Engineer: The target is a bacterial putative phage metallopeptidase domain-containing protein: MDVEPAPDIKKIMRHVLTRTPFDHVKASQITCMRSKGAKSRAYARIWSFPKIWQKALSHPPHYIIEVLAHHFDKLSDDDKIRTVIHELMHIPKNFSGALVPHRGRYHRIDRKTVEKMFQVYCANSKSQAPSIKQTKKFPMSNVQNFLNF

The starting nanobody, numbered sequentially along its chain, is: AVQLQASGGGFVQPGGSLRLSCAASGFTFGGYLVGWFRQAPGKEREFVSAILYKFGITYYADSVKGRFTISRDNSKNTVYLQMNSLRAEDTATYYCARVRLSDSDSGPRGGGEIVWGQGTQVTVSS

Computed backbone of the complex, before any changes:
């Protein structure tokens, strides 16, 4: 199994964070990785840095978003964004290094809740554009610059 | 039996090098944070270096950065610590340790207790 950095996923994650209420998420404390030859049928996984090592190393909480290349890379651009949103929803509001499960007493991480957050992402992408009547194509306003970070 | 087997310690002069090995038996390192700690007589056990085995992401204590390199060999299910430019202050018993990561597939079971291997002695003396 080959594992490598995924700067393309890092760019997507940063773009998502600016357009969703993931205010608690610290992008500098998330590493994005791509794995090849994985046996899982999942598109992505999120991993957490154990609390006992956080204490022992005086290291802040850290997360790893792993995409499983042969499933993830075939997704549409929108479904890649949905997949990243799904993994981010596992990060608790206190950013503690714990993982929120798919089902709990007061929450669910499922197709509906991911889609709701994706619609927030889409709406805020439109709201970040100035009035349509002003300028539809900003020479200096470039979505590519956000995706490149 | 689940075991971490540390080896490669020895006597070396200042400026010398040693390579420590930590081999797993009874389990594979995938899904684990694996690391090295050391303890000198009369001192607390201190962190040296760690690797997120699956991802190859490494961590170092400030006192060893630039001199020590942690690495893995997936084919041997083994973690290495290459120790260069050794100093008298590096003299200690070195312990390999592991702790399981949490992930979204297996649920929030990570962050369990550290499992320690037997120590290997490193002595740096002029």
């Amino acid at each position: 199994m080959d594992v490598e950095p995924a700067p393309d996923i890092k760019k997507i994650m940063r773009h998502v964070l600016t357009r969703t209420p993931f205010d608690h998420v610290k992008a500098s404390q998330i590493t994005c990785m791509r794995s090849k030859g994985a046996k899982s049928r999942a598109y992505a996984r999120i991993w957490s840095f154990p609390k006992i090592w956080q204490k022992a190393l005086s290291h802040p909480p850290h997360y790893i978003i792993e995409v499983l290349a042969h499933h993830f890379d075939k997704l549409s651009d929108d479904d890649k964004i949905r997949t990243v949103i799904h993994e981010l929803m596992h990060i608790p509001k206190n950013f503690s290094g714990a993982l929120v499960p798919h089902r709990g007493r007061y929450h669910r991480i499922d197709r509906k809740t991911v889609e709701k957050m994706f619609q927030v992402y889409c709406a805020n992408s439109k709201s970040q554009a100035p009035s349509i009547k002003q300028t539809k194509k900003f020479p200096m306003s470039n979505v590519q610059n956000f995706l490149n970070f | 039996a689940v075991q971490l087997q540390a080896s490669g310690g020895g006597f070396v002069q200042p400026g010398g090098s040693l390579r420590l090995s930590c081999a797993a038996s009874g389990f594979t390192f995938g899904g684990y944070l694996v690391g090295w700690f050391r303890q000198a007589p009369g001192k607390e056990r201190e962190f040296v270096s760690a690797i997120l085995y699956k991802f190859g992401i490494t961590y170092y204590a400030d006192s060893v950065k630039g001199r020590f390199t942690i690495s893995r060999d997936n084919s041997k299910n083994t973690v290495y610590l290459q120790m260069n430019s050794l100093r008298a202050e590096d003299t200690a018993t070195y312990y390999c340790a592991r702790v399981r990561l949490s992930d979204s597939d297996s649920g929030p079971r990570g962050g369990g207790e550290i499992v320690w291997g037997q120590g290997t002695q490193v002595t740096v003396s002029s």

Analyst: All structures and effects on binding discussed here are computed by a prediction model, and none is measured in a laboratory.

Engineer: What does p.Asp103Phe in the binder's CDR3 do?

Analyst: Predicted binding is weaker, so the starting design remains the baseline. Asp103 rests against target Trp47. Phenylalanine keeps that contact and reaches target Arg45, while binder Ser102 loses touch with target Leu99. An acid may suit the neighbourhood of that arginine better than a bulky ring.

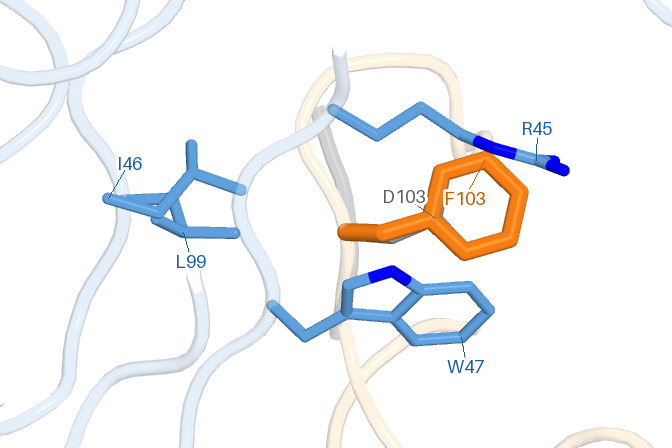
Binder p.Asp103Phe, old side chain gray and new orange, with target Arg45, Trp47 and Leu99 in blue. Dashes in these pictures mark polar contacts in a single prediction; a bond that most other predictions lack is treated as absent in the text.

Engineer: And p.Arg100Pro, in the same loop?

Analyst: Predicted affinity is essentially unchanged, and the baseline stays. Either residue only grazes target Pro50, which may explain the tolerance. Binder Val99 gains a contact with target Ile52, and binder Ser102 loses one with target Leu99.

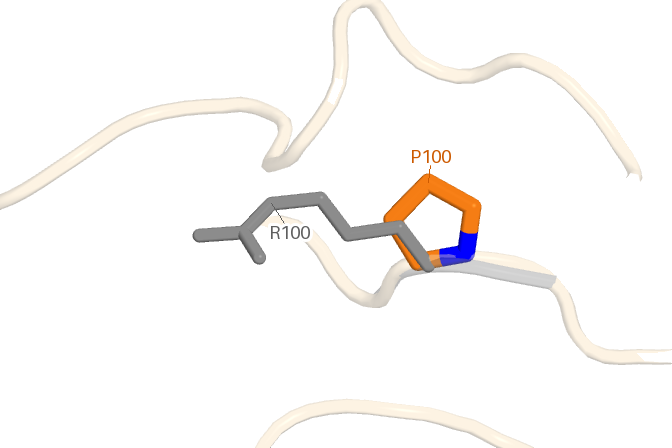
Binder p.Arg100Pro, with no target residue near enough to draw.

Engineer: What about p.Lys54Leu in CDR2 with p.Ser104Gln in CDR3?

Analyst: Predicted affinity falls sharply, and the mutant cannot be placed reliably on the target. In the baseline, binder Lys54 lies against target Trp47 and forms a salt bridge with target Glu66. Binder Ser104 hydrogen-bonds to the backbone of target Ile46 through both its backbone and its hydroxyl, and touches target His90. Leucine removes the charge and glutamine may be too long, but their effects cannot be separated.

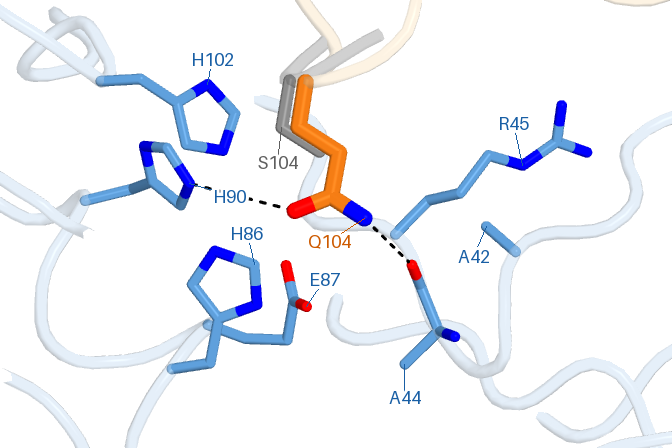
Binder p.Ser104Gln among target Arg45, Glu87, His90 and His102.

Engineer: How does p.Tyr59Asn with p.Ser104Arg fare?

Analyst: The pair is predicted to impair binding severely, leaving no dependable pose. Binder Tyr59, in CDR2, sits against target Phe49 and His59, and asparagine offers those rings much less surface. Arginine may also overfill the serine's site. Either could be responsible.

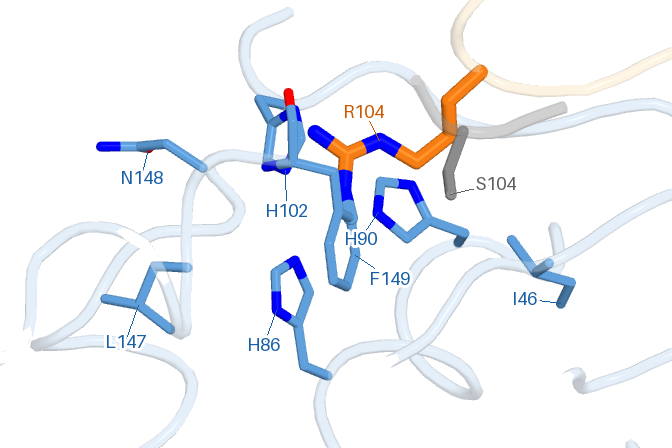
Binder p.Ser104Arg with target Ile46, His86, His90 and His102.

Engineer: What happens with p.Ser102Tyr in CDR3?

Analyst: The predicted effect is neutral, so serine stays. Tyrosine preserves the backbone hydrogen bond to target Ser48 and the contact with target Leu99, and adds target Pro50. Binder Leu101 also reaches target Phe49. A bond between backbones needs no particular side chain, which may be why both residues fit.

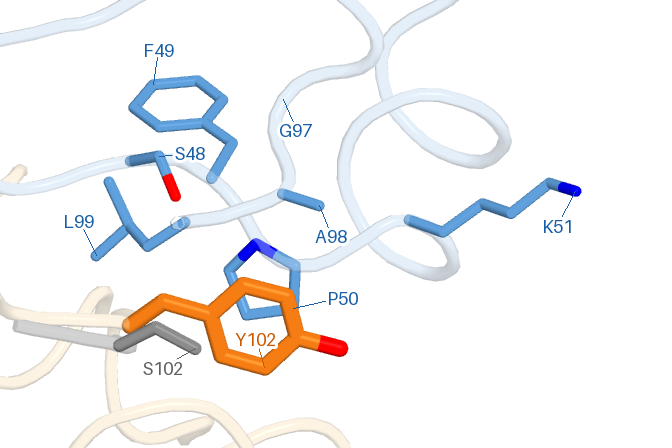
Binder p.Ser102Tyr beside target Ser48, Phe49, Pro50 and Leu99.

Engineer: And p.Gly112Ser, further along CDR3?

Analyst: Predicted binding is stronger, and this mutant becomes the baseline. Both residues merely brush target Ile52, so the contacts do not explain the gain. Serine might make the loop less flexible.

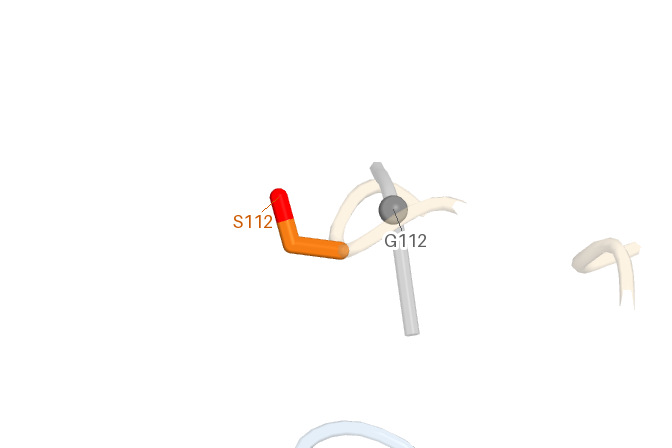
Binder p.Gly112Ser, with no target residue within drawing distance.

Engineer: What follows from p.Gly35Tyr in CDR1, plus p.Asp103Glu and p.Asp105Tyr in CDR3?

Analyst: The predicted effect is strongly negative, with no trustworthy pose. Binder Asp105 forms a salt bridge with target Arg45 and a hydrogen bond with target Ser40, and tyrosine cannot supply that charge. Binder Gly35 lies just within reach of target Trp53, where a ring could clash. Glutamate lengthens the acid beside target Trp47. Any of these may contribute.

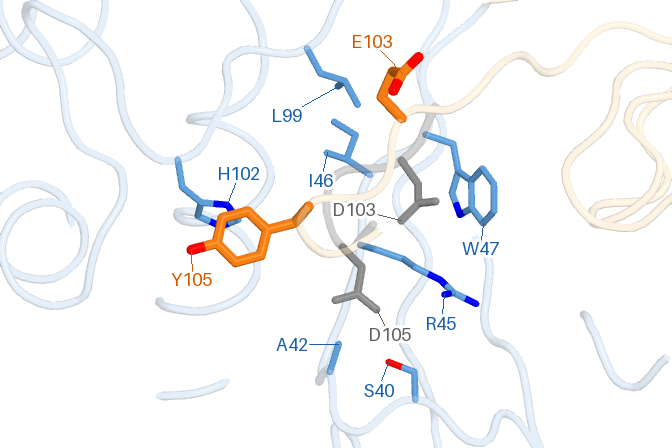
Binder p.Asp103Glu and p.Asp105Tyr laid onto the earlier design's pose, near target Ser40, Arg45 and Trp47.

Engineer: Suppose p.Ser102Tyr comes with p.Asp103Ser?

Analyst: Predicted affinity falls, and neither is kept. Binder Tyr102 retains the backbone pairing with target Ser48 but loses an additional hydrogen bond to it, while binder Ser103 still touches target Trp47. Since the tyrosine alone is neutral on the earlier baseline, losing the aspartate is the likelier cause, though this mutant does not isolate it.

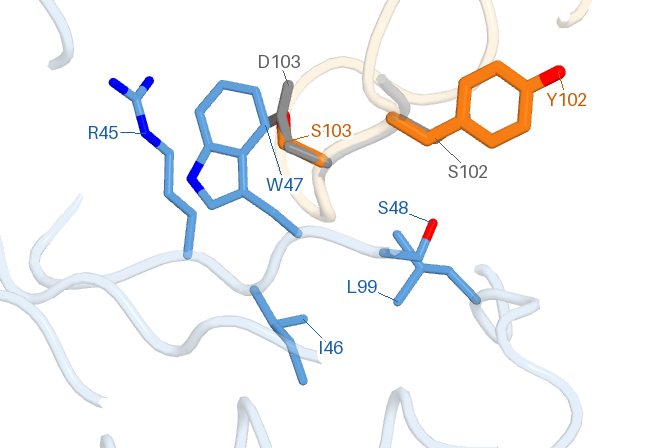
Binder p.Ser102Tyr and p.Asp103Ser with target Arg45, Trp47, Ser48 and Leu99.

Engineer: How about p.Leu101Ile, p.Asp103Trp and p.Ser104Arg together?

Analyst: Predicted binding is far weaker, and the binder's position becomes uncertain. In the baseline, binder Leu101 touches target Trp47 and Pro50, binder Asp103 touches the same tryptophan, and binder Ser104 hydrogen-bonds to target Ile46 and Glu87. Tryptophan and arginine may crowd this stretch of CDR3. Each mutant that enlarges Ser104 loses a reliable pose, though always alongside other substitutions.

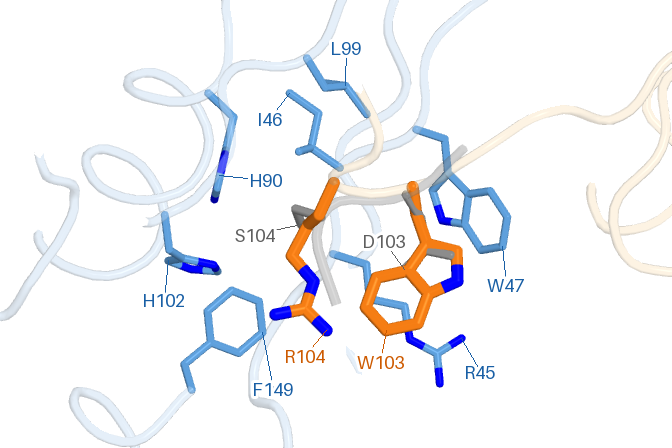
Binder p.Ser104Arg and p.Asp103Trp among target Arg45, Ile46, Trp47 and His90.

Engineer: What about p.Gly31Asn, p.Leu52Val and p.Pro108Tyr, one in each CDR?

Analyst: They are predicted to improve binding, and all three enter the baseline. Binder Asn31 settles against target Trp47, which glycine only skims. Binder Val52 contacts target Phe49 and Ile64, where leucine in the preceding baseline just grazes Ile64. Binder Tyr108 reaches target Pro101, whereas proline has no consistent partner.

Elsewhere, binder Leu33, Ile57 and Leu101 gain target Pro50, Thr31 and Phe49 respectively, while binder Phe47 and Tyr59 lose target Trp53 and Leu57. A closer fit over this largely nonpolar surface is plausible, but the credit belongs to the set.

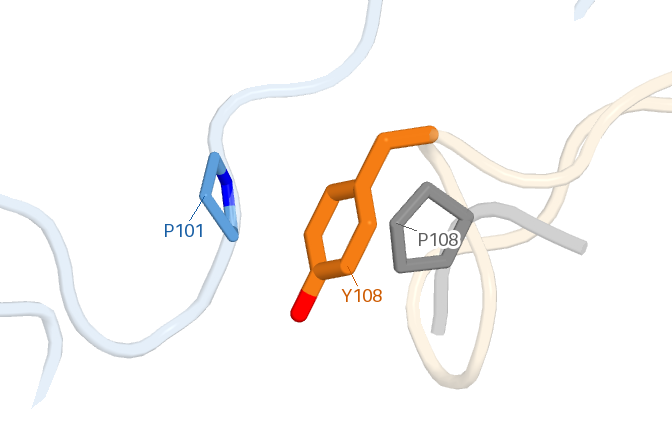
Binder p.Pro108Tyr next to target Pro101.

Engineer: And p.Leu101Met with p.Ile114Leu, both in CDR3?

Analyst: Predicted affinity rises, making this the baseline. Binder Met101 keeps target Trp47 but gives up Phe49, and binder Leu114 touches target Ile52 and Trp53 just as isoleucine does. Binder Ser102 regains target Leu99, while binder Phe37, Val52 and Tyr108 lose target Trp53, Ile64 and Pro101 respectively. These contacts do not explain the improvement. One or both new hydrophobic shapes may simply fit with less strain.

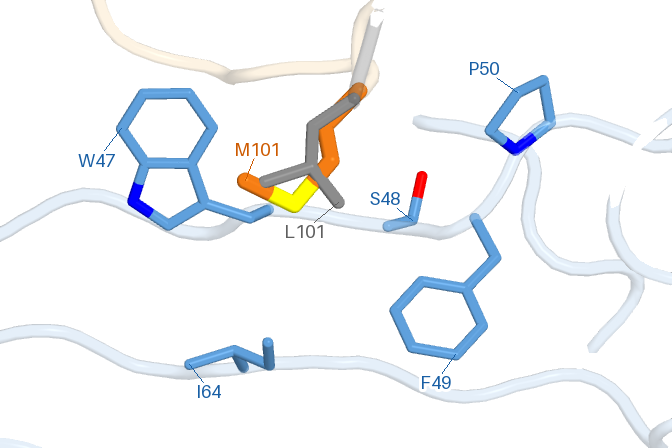
Binder p.Leu101Met with target Trp47, Phe49, Pro50 and Ile64.

Engineer: What do p.Lys54Arg, p.Ser102Tyr and p.Gly111Pro do together?

Analyst: Predicted binding is about the same, so none is carried forward. Like lysine, binder Arg54 touches target Trp47 and sits near the positive charge of target Arg45. It adds target Met1 and a salt bridge to target Glu66, which lysine lacks in this baseline. Binder Tyr102 adds target Pro50, and binder Met101 gains target Phe49. Binder Pro111, in CDR3, loses glycine's faint contacts with target Pro50 and Ile52.

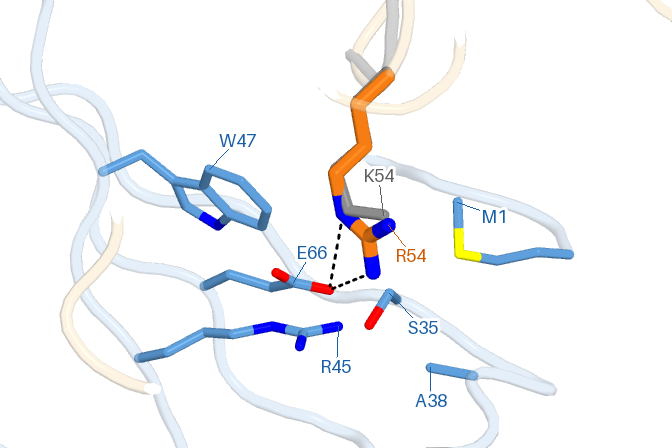
Binder p.Lys54Arg near target Met1, Arg45, Trp47 and Glu66.

Engineer: How does the mutant with p.Lys54Gly, p.Tyr59Phe and p.Met101Val compare?

Analyst: Its predicted binding is much weaker. Binder Gly54 loses target Trp47 and only brushes target Met1 and Val3. Binder Phe59 keeps tyrosine's contacts with target Phe49, Leu57 and His59, and binder Val101 keeps target Trp47 and adds Pro50. Binder Phe37 and Phe47 regain target Trp53, while binder Val52 loses target Phe49. Removing the long, positive lysine is a plausible cause, but the other substitutions cannot be cleared.

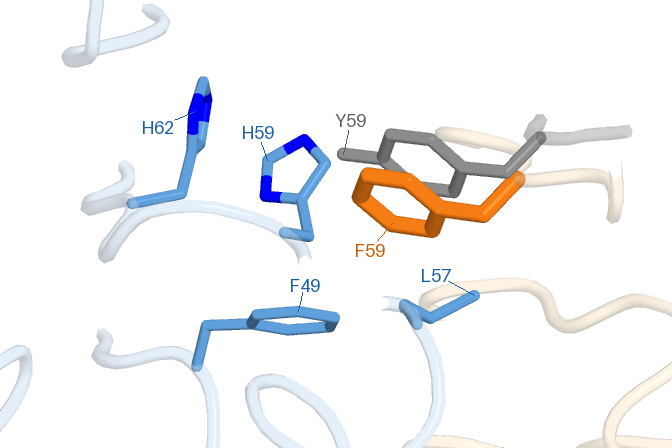
Binder p.Tyr59Phe with target Phe49, Leu57, His59 and His62.

Engineer: What about p.Leu33Pro in CDR1?

Analyst: It is predicted to impair binding greatly, and no convincing pose emerges. Binder Leu33 nestles against target Phe49 and Trp53. Proline is shorter, restricts the backbone and lacks an amide hydrogen, so it could remove that hydrophobic packing, distort the binder locally, or both.

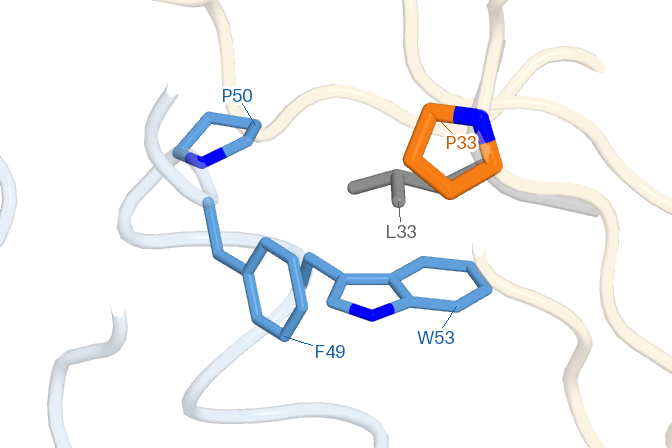
Binder p.Leu33Pro laid onto the earlier design's pose, beside target Phe49, Pro50 and Trp53.

Engineer: And p.Lys54Arg by itself?

Analyst: Predicted affinity holds about level, and lysine stays. Arginine again keeps target Trp47 and adds target Met1 and the salt bridge to target Glu66, while remaining near the like charge of target Arg45. Either long, basic side chain appears adequate, and the extra contacts bring no evident benefit.

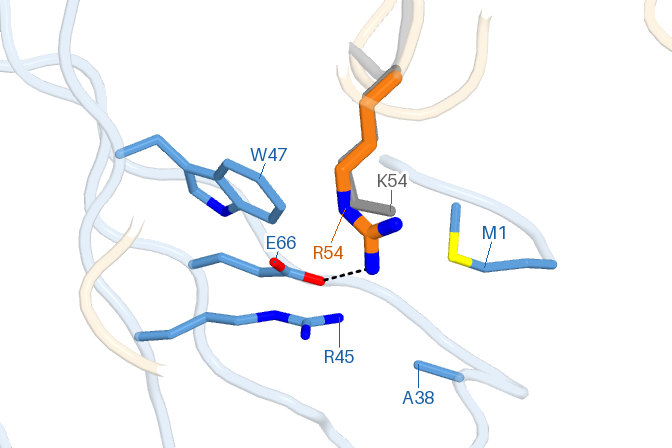
Binder p.Lys54Arg with target Met1, Ala38, Arg45, Trp47 and Glu66.

Engineer: Which design is best overall?

Analyst: It carries p.Gly31Asn, p.Leu52Val, p.Leu101Met, p.Pro108Tyr, p.Gly112Ser and p.Ile114Leu. Its predicted binding is far stronger than the starting design's, and its interface is modelled with confidence. The sequence is: AVQLQASGGGFVQPGGSLRLSCAASGFTFGNYLVGWFRQAPGKEREFVSAIVYKFGITYYADSVKGRFTISRDNSKNTVYLQMNSLRAEDTATYYCARVRMSDSDSGYRGGSELVWGQGTQVTVSS

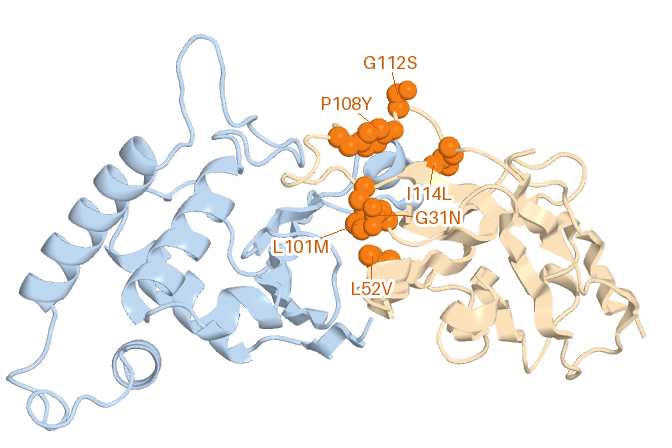
The whole final complex, target pale blue and binder pale orange, with side chains that differ from the start as orange spheres.

Engineer: So what does this target want from a binder?

Analyst: The predictions favor hydrophobic cover over target Trp47, Phe49, Pro50, Ile52 and Trp53, supplied by binder Leu33, Ala50, Val52, Val99, Met101 and Leu114, with binder Asn31 also meeting Trp47. Aromatic residues extend that cover: binder Tyr59 lies against target Phe49, Leu57 and His59, and binder Phe55, never varied, against target Val3, Met33, Trp47 and Ile64.

They also favor a CDR3 that pairs its backbone with target Ile46 and Ser48. On the binder, that goes with serine or tyrosine at 102, aspartate at 103, a small hydrogen-bonding serine at 104, and aspartate at 105 facing target Arg45. Binder position 54 accepts lysine or arginine.

The predictions argue against proline at binder position 33 and phenylalanine at 103. Bulk at 35 or 104 and loss of charge at 54 or 105 also look risky, though that evidence comes only from combined substitutions. Added contacts alone are a poor guide to stronger predicted binding.